# Shaping a nanobody against a DUF3303 protein

The target is a DUF3303 domain-containing protein from a Candidatus Bathyarchaeota archaeon, possibly just one domain of it.

Target sequence: MRYIAFWELDMGDMAKVVEKMKTRKKRLKTVLPPHGIGGQPKGFTIFETDREQDLVDYVAHYGPELRIKVYPIWESSKTIAAWEAANK

Starting nanobody: QVQLVETGGGLVQPGGSLKLSCAASGSTVSDYIMGWYRQAPGKQRELVATMDAKDTIDSEDSVKGRFTISRDNAKNTVYLQMNSLKPEDTAVYYCNADSYLNPDEDYWGQGTQVTVSS

The two are predicted to dock like this:
């Protein structure tokens, strides 16, 4: 399953977040590495996993310094196909 | 720039043991999440074991109890002790250093072949 994770932090927590990066589990399959959104201390990454525990571990590892929102993502064609099937 | 060189691969009988070494240069292994990965022919590369900057180990279930990752900071070297080897462990084994500042710049060795065959 593919996910997008939006993350943000207060700049005063940057050092703690960097230290936590050194001890993260490497179970997520990265699709797009972490990217900053220009001019703001926030960004996103795209990854895949089939294990709920990997999502739990990801969010828990970085809290509370890194605020993370994780959403499943899929190709828009799947949404269009489902809408067409439901509106026959 | 981190350079990683794996050694210690070879041919071994089922039930045998090997110890892989990953010598690092250009940086200190204790500053990275160090890892061993393997790739069998026609398969995707898979995680075997990692050791983080605080010496916490994470191992794939299929190798737990058989494989042990360790680090020697004085030699700037990471090891994989492989015991009770099985034919399904046959693969190229790669050393990895995780570049936490830029995940696109993970460092990989060239790999060492491990073959488990009777």
């Amino acid at each position: 399953m593919r996910y997008i994770a939006f993350w943000e932090l207060d700049m005063g927590d940057m050092a703690k977040v960097v230290e936590k990066m050194k001890t993260r589990k490497k179970r997520l399959k990265t699709v797009l590495p972490p990217h900053g959104i220009g001019g703001q201390p926030k960004g996103f990454t795209i990854f895949e996993t089939d294990r709920e525990q990997d999502l739990v571990d990801y969010v828990a590892h970085y809290g509370p310094e890194l605020r993370i929102k994780v959403y499943p993502i899929w190709e828009s064609s799947k949404t269009i196909a489902a809408w067409e099937a439901a509106n026959k | 720039q981190v350079q990683l060189v794996e050694t210690g691969g070879g041919l071994v009988q089922p039930g045998g043991s090997l110890k892989l070494s990953c010598a690092a240069s250009g940086s200190t292994v204790s500053d990275y999440i160090m890892g061993w990965y393997r790739q069998a022919p026609g398969k995707q590369r898979e995680l075997v074991a990692t050791m983080d900057a605080k010496d916490t180990i994470d191992s794939e279930d299929s190798v737990k109890g058989r494989f042990t990752i360790s680090r020697d900071n004085a030699k700037n070297t990471v090891y994989l002790q492989m015991n009770s080897l099985k034919p399904e462990d046959t693969a190229v084994y790669y050393c990895n250093a995780d570049s936490y500042l830029n995940p696109d710049e993970d460092y990989w060795g060239q790999g060492t072949q491990v073959t488990v065959s009777s």

The site runs from a helix (V18, E19, M21, K22, T23) through a positively charged loop (R24, K25, K26, R27) to strand residue T30 and loop residues P33 and P34. Numbering is sequential along each chain, with no antibody scheme. All structures and binding outcomes here are computed, not measured.

Every mutation is in the binder, and each variant is built on and compared with the best design so far, initially the starting nanobody.

## D98E, Y100W and D106E

Is predicted binding worse or better with D98E, Y100W and D106E in CDR3?

Neither; it is about the same. W100 covers the target's V18, M21 and K22 as tyrosine did and adds a backbone hydrogen bond to R24. E106 keeps the salt bridge to K26, while E98 keeps the one to R24 but loses that to K26. Gains and losses may cancel, and the starting design stays.

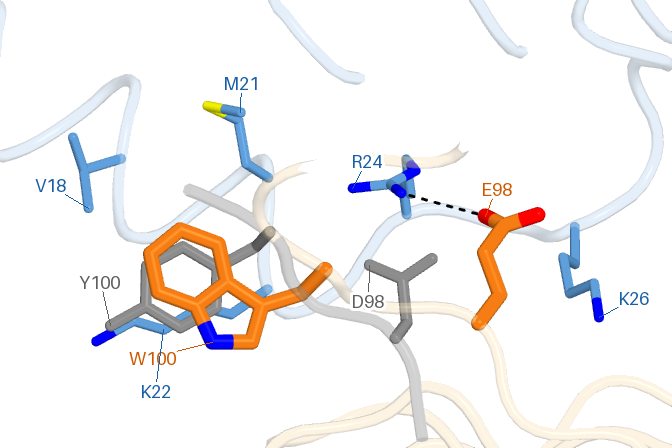
Y100W and D98E beside target V18, M21, K22, R24 and K26, with old side chains gray, new ones orange and target residues blue. The close-ups each come from a single predicted structure, whose polar contacts are dashed; a bond that most other predictions lack is treated as absent in the text.

## I33R, D58E and D104E

What is the expected outcome of I33R, D58E and D104E?

Binding is likely far weaker, and no reliable pose emerges. The binder's I33, in CDR1, originally rests against the target's K22, R24 and K26, where an arginine could be repelled. However, D58's salt bridge to target R27 and D104's contact with target P33 may also suffer.

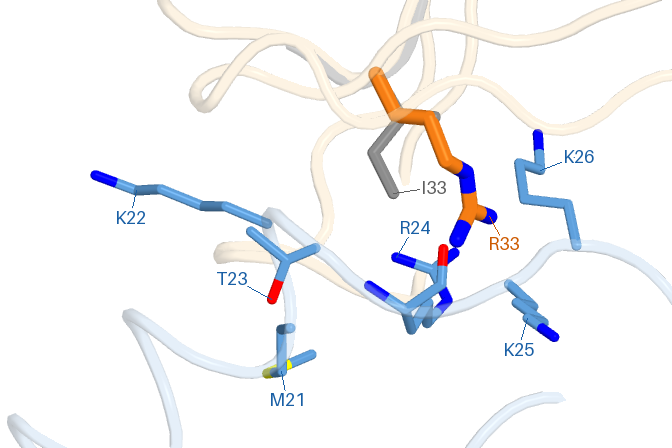
I33R near target K22, R24 and K26, with the variant laid onto the earlier pose.

## I33L, K54A and D106N

How does predicted binding shift, if at all, with I33L, K54A and D106N?

It shifts sharply downward, leaving the pose uncertain. Leucine branches differently from isoleucine, alanine shortens the side chain that touched target T23, and asparagine removes the charge that paired with target K26. Any of these could contribute.

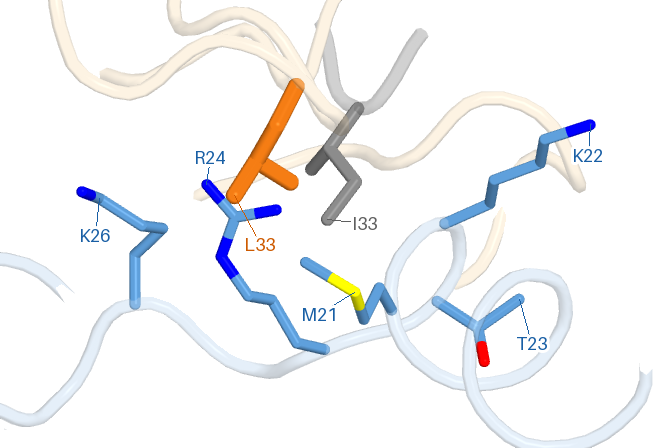
I33L beside target K22, R24 and K26.

## I33Y, K54S and N96Q

Suppose I33Y, K54S and N96Q are claimed to improve binding. Do the predictions agree?

They disagree: this variant fares far worse and has no dependable pose. Tyrosine may crowd the space isoleucine filled, serine offers less to target T23, and glutamine may overshoot N96's hydrogen bond to target K26.

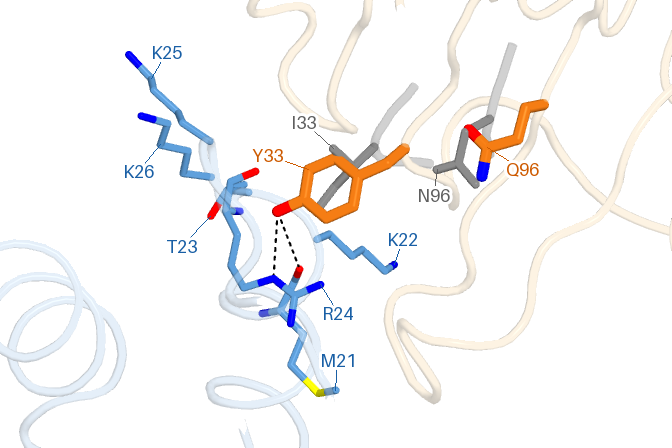
I33Y and N96Q near target K22, R24 and K26.

## D31N, S59T and P103M

Is modelled binding worse or better with D31N, S59T and P103M?

It is essentially unchanged, and the mutations are not kept. Binder position 31 has no lasting target contact either way, and T59 preserves serine's backbone hydrogen bond to target R27. M103 gives up proline's contacts with target P33 and P34, suggesting that these contribute little here.

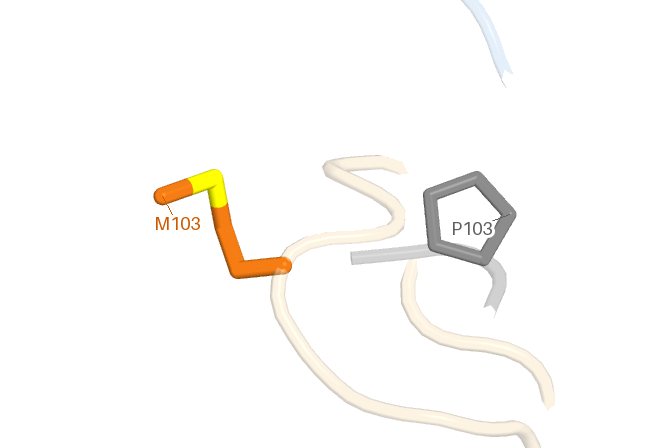
P103M, with the old binder laid onto the new pose and no target residue close enough to draw.

## D106E

What should be expected from D106E alone?

Binding is likely impaired, and the complex cannot be placed reliably. D106 forms a salt bridge with target K26, and glutamate carries the same charge on a longer arm. Since it was tolerated alongside D98E and Y100W, its fit probably depends on its neighbors.

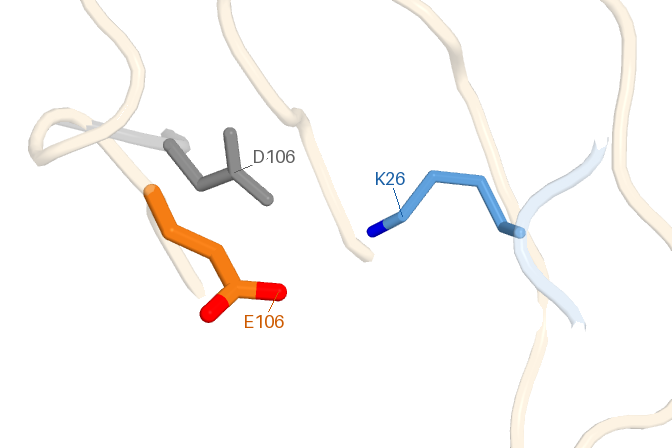
D106E beside target K26.

## D58W, Y100W and D104Q

Which way does computed binding move with D58W, Y100W and D104Q?

It moves downward, with no trustworthy pose. W58 cannot form aspartate's salt bridge to target R27, and Q104 removes another negative charge near a positive surface. W100 was tolerated earlier, so suspicion leans toward the other mutations, though none is isolated.

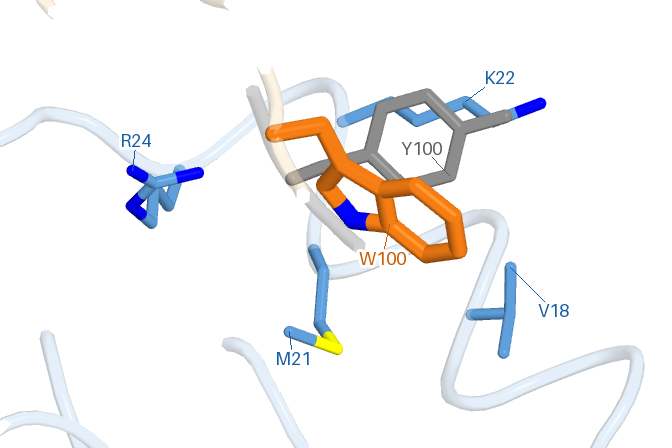
Y100W beside target V18, M21, K22 and R24.

## I33L, K54F and D106E

Does the claim that I33L, K54F and D106E make a better binder hold up?

No; predicted binding is far worse and the pose is unresolved. D106E already hurt alone. Reshaping binder position 33 against the target loop and setting a ring beside target T23 may add to the damage.

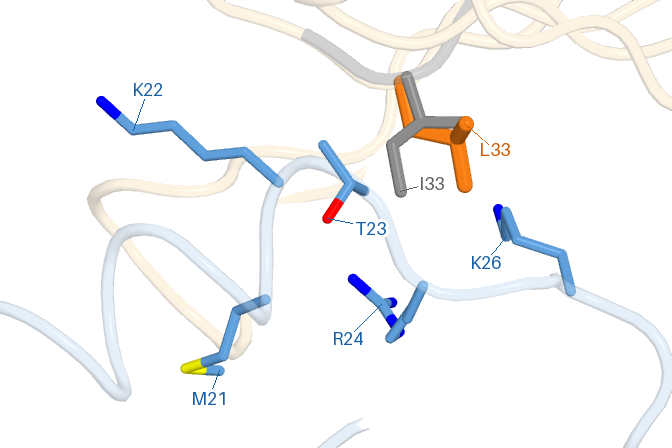
I33L near target K22, R24 and K26, with the variant laid onto the earlier pose.

## D58T, D98E and Y100R

Is binding predicted to be worse or better with D58T, D98E and Y100R?

Much worse, and no convincing complex forms. T58 drops the charge that paired with target R27, while R100 replaces an aromatic ring with a positive group near target K22. Both plausibly suit this basic site poorly, whereas E98 at least stays acidic.

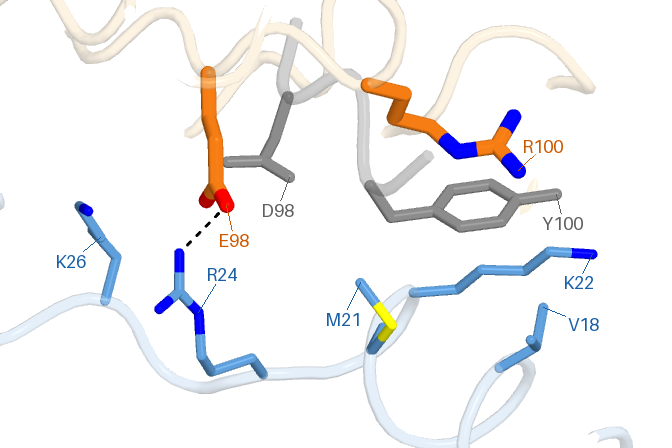
Y100R and D98E near target V18, M21, K22, R24 and K26.

## A53L

What is the expected effect of A53L in CDR2?

Binding is likely improved, making this the best design so far. Like alanine, leucine touches target K22 and shares a backbone-to-backbone hydrogen bond with it, but its larger surface may fit the lysine's hydrocarbon stem better.

Other contacts shift too. The binder's T50 meets K26, K54 forms a salt bridge with E19, and Y100 gains a backbone hydrogen bond to R24. Meanwhile Y100 leaves target V18, P103 leaves P34, and D106 loses its salt bridge to K26.

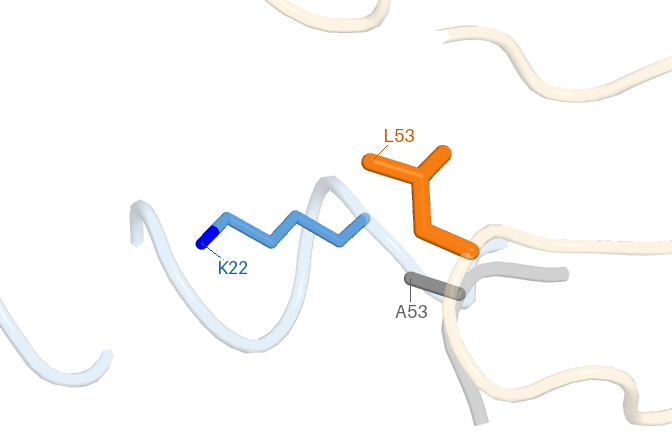
A53L beside target K22.

## D98E, Y100W and D106E

How does predicted binding shift when D98E, Y100W and D106E join L53?

It shifts upward, and all three are carried forward. W100 recovers target V18, E106 restores the salt bridge to K26, and E98 pairs with both R24 and K26. The binder's S99 adds a backbone hydrogen bond to R24, and its P103 and D104 regain the target prolines. This set was neutral before, so L53 seems to create a setting where longer side chains help.

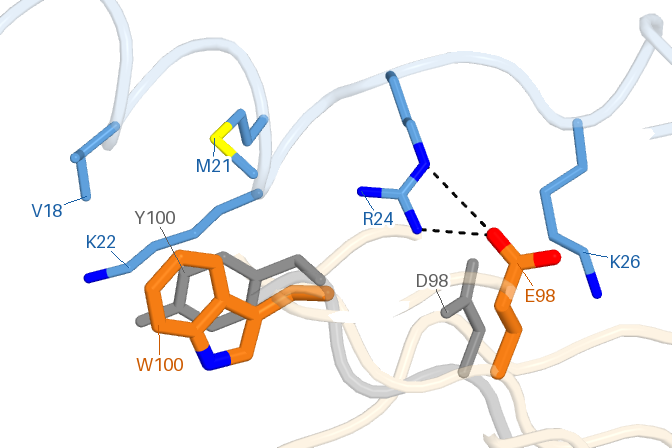
Y100W and D98E beside target V18, M21, K22, R24 and K26.

## I33Q

Would the predictions support a claim that I33Q binds better?

No, it is expected to bind worse. Glutamine retains isoleucine's contacts with target R24 and K26 and adds hydrogen bonds involving the backbone, so the contacts alone do not explain the decline. Perhaps those bonds fail to repay the cost of burying a polar group.

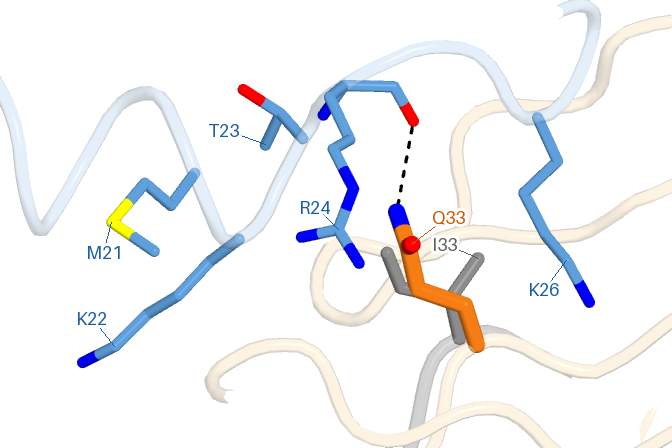
I33Q beside target R24 and K26.

## L53W, K54L and N102F

Is computed binding worse or better with L53W, K54L and N102F?

Far worse, without a credible pose. L54 cannot keep the salt bridge to target E19, and W53 may be too bulky beside target K22. N102 only grazed target P33, so the ring's effect there is hard to judge.

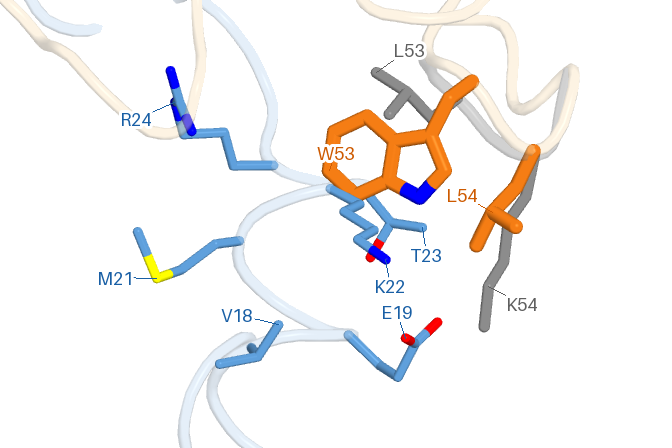
K54L and L53W near target E19, K22 and T23, with the variant laid onto the earlier pose.

## V29S, K54R and D104G

What outcome is expected from V29S, K54R and D104G?

Binding is likely improved, and this becomes the best design so far. R54 keeps lysine's salt bridge to target E19 and its contact with T23, despite lying near the like-charged K22. G104 leaves target P33 and just brushes T30, while the binder's P103 now meets R24. Binder position 29 stays off the interface. Glycine may let CDR3 settle differently, but no single mutation can be credited.

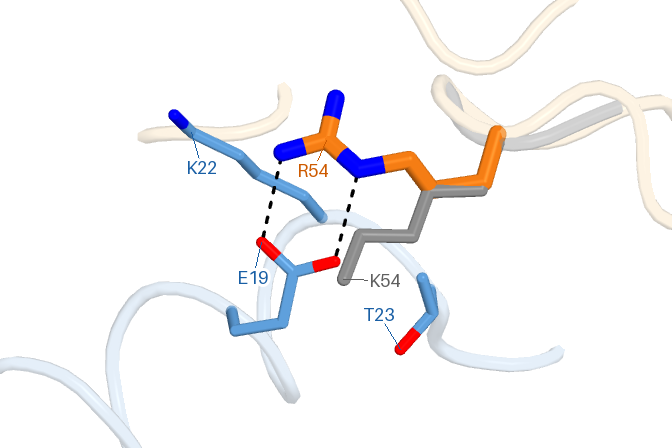
K54R beside target E19, K22 and T23.

## D52E, P103S and G104I

Does modelled binding shift with D52E, P103S and G104I?

It drops steeply. E52 still touches target T23, S103 trades proline's contacts with R24 and P34 for a hydrogen bond to T30, and I104 lies against T30 and P33. However, the binder's E106 loses its salt bridge to K26. The new contacts may come at the price of distorting CDR3.

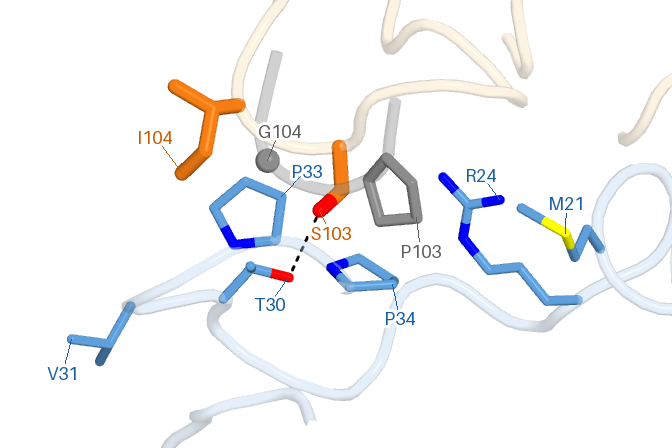
P103S and G104I near target R24, T30, P33 and P34.

## E98Q, W100Q and G104N

Is it fair to claim that E98Q, W100Q and G104N give a better binder?

No; the prediction is far worse, with no settled pose. Q98 lacks the charge that paired with target R24, and Q100 lacks the broad ring that covered V18, M21 and K22. These losses probably matter, although N104 may also restrict the loop.

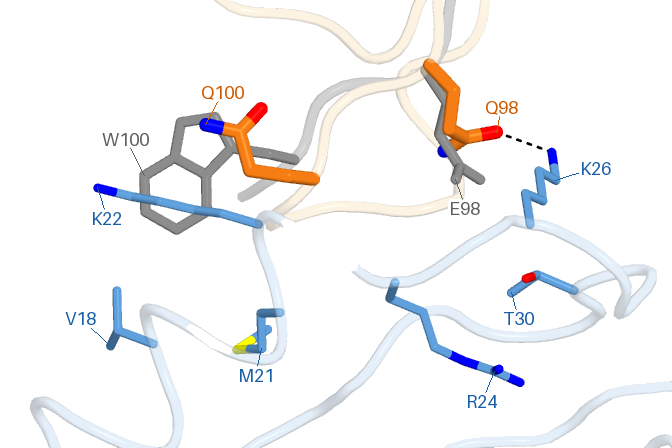
W100Q and E98Q near target V18, M21, K22, R24 and K26.

## T50D, D52H and D58N

Is predicted binding worse or better with T50D, D52H and D58N in CDR2?

Much worse. D50 leaves target K26 for a salt bridge with R27, which N58 can no longer make. H52 moves from T23 to R24, and H52 and N58 hydrogen-bond to the target's backbone. Yet the binder's I33 loses K26, and its L47 and S59 both lose R27, suggesting that the new bonds pull the interface out of register.

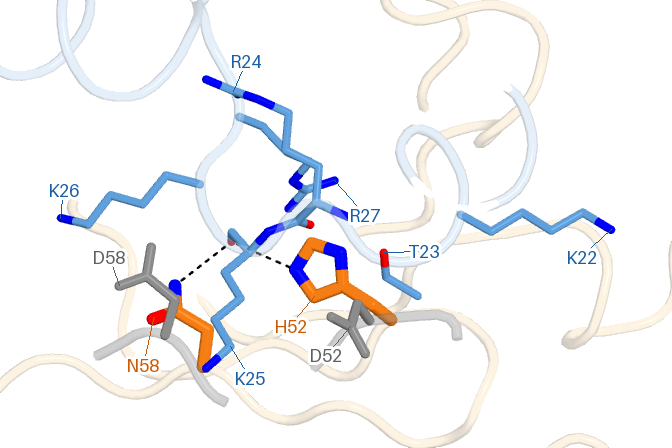
D52H and D58N near target T23, R24, K25 and R27.

## What does this target want from a binder?

The best design overall carries V29S, A53L, K54R, D98E, Y100W, D104G and D106E. It has a confidently modelled interface and is predicted to bind far better than the start.

Final nanobody: QVQLVETGGGLVQPGGSLKLSCAASGSTSSDYIMGWYRQAPGKQRELVATMDLRDTIDSEDSVKGRFTISRDNAKNTVYLQMNSLKPEDTAVYYCNAESWLNPGEEYWGQGTQVTVSS

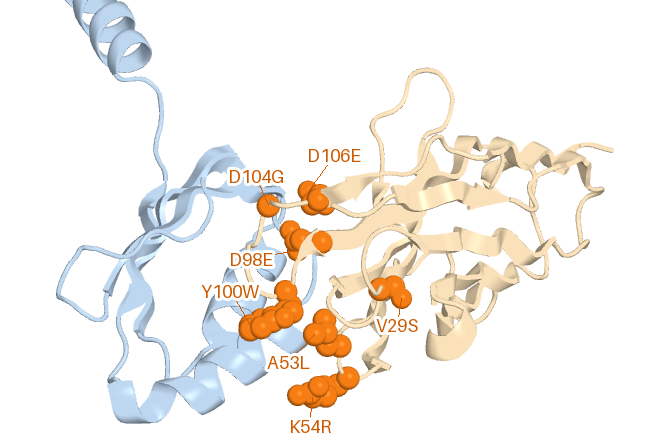
The final complex, with the target pale blue, the binder pale orange and side chains that differ from the start as orange spheres.

The predictions favor acidic binder side chains facing the target's basic loop: E98 at R24, E106 at K26, and D58 and E60 at R27, supported by hydrogen bonds from N96, S59 and S99. The target's E19 invites the opposite charge, lysine or arginine at binder position 54.

They also favor well-fitted nonpolar surfaces: isoleucine at binder position 33 against R24 and K26, leucine at 53 against K22, and an aromatic ring at 100 over V18, M21 and K22.

They disfavor glutamine at 33 and lengthening D106 alone in the starting design. Variants that remove the acids at 58 or 98, the positive charge at 54 or the ring at 100 also fare poorly, though always with other mutations present. Extra hydrogen bonds guarantee nothing, and a set of mutations that is neutral in one design can help in another.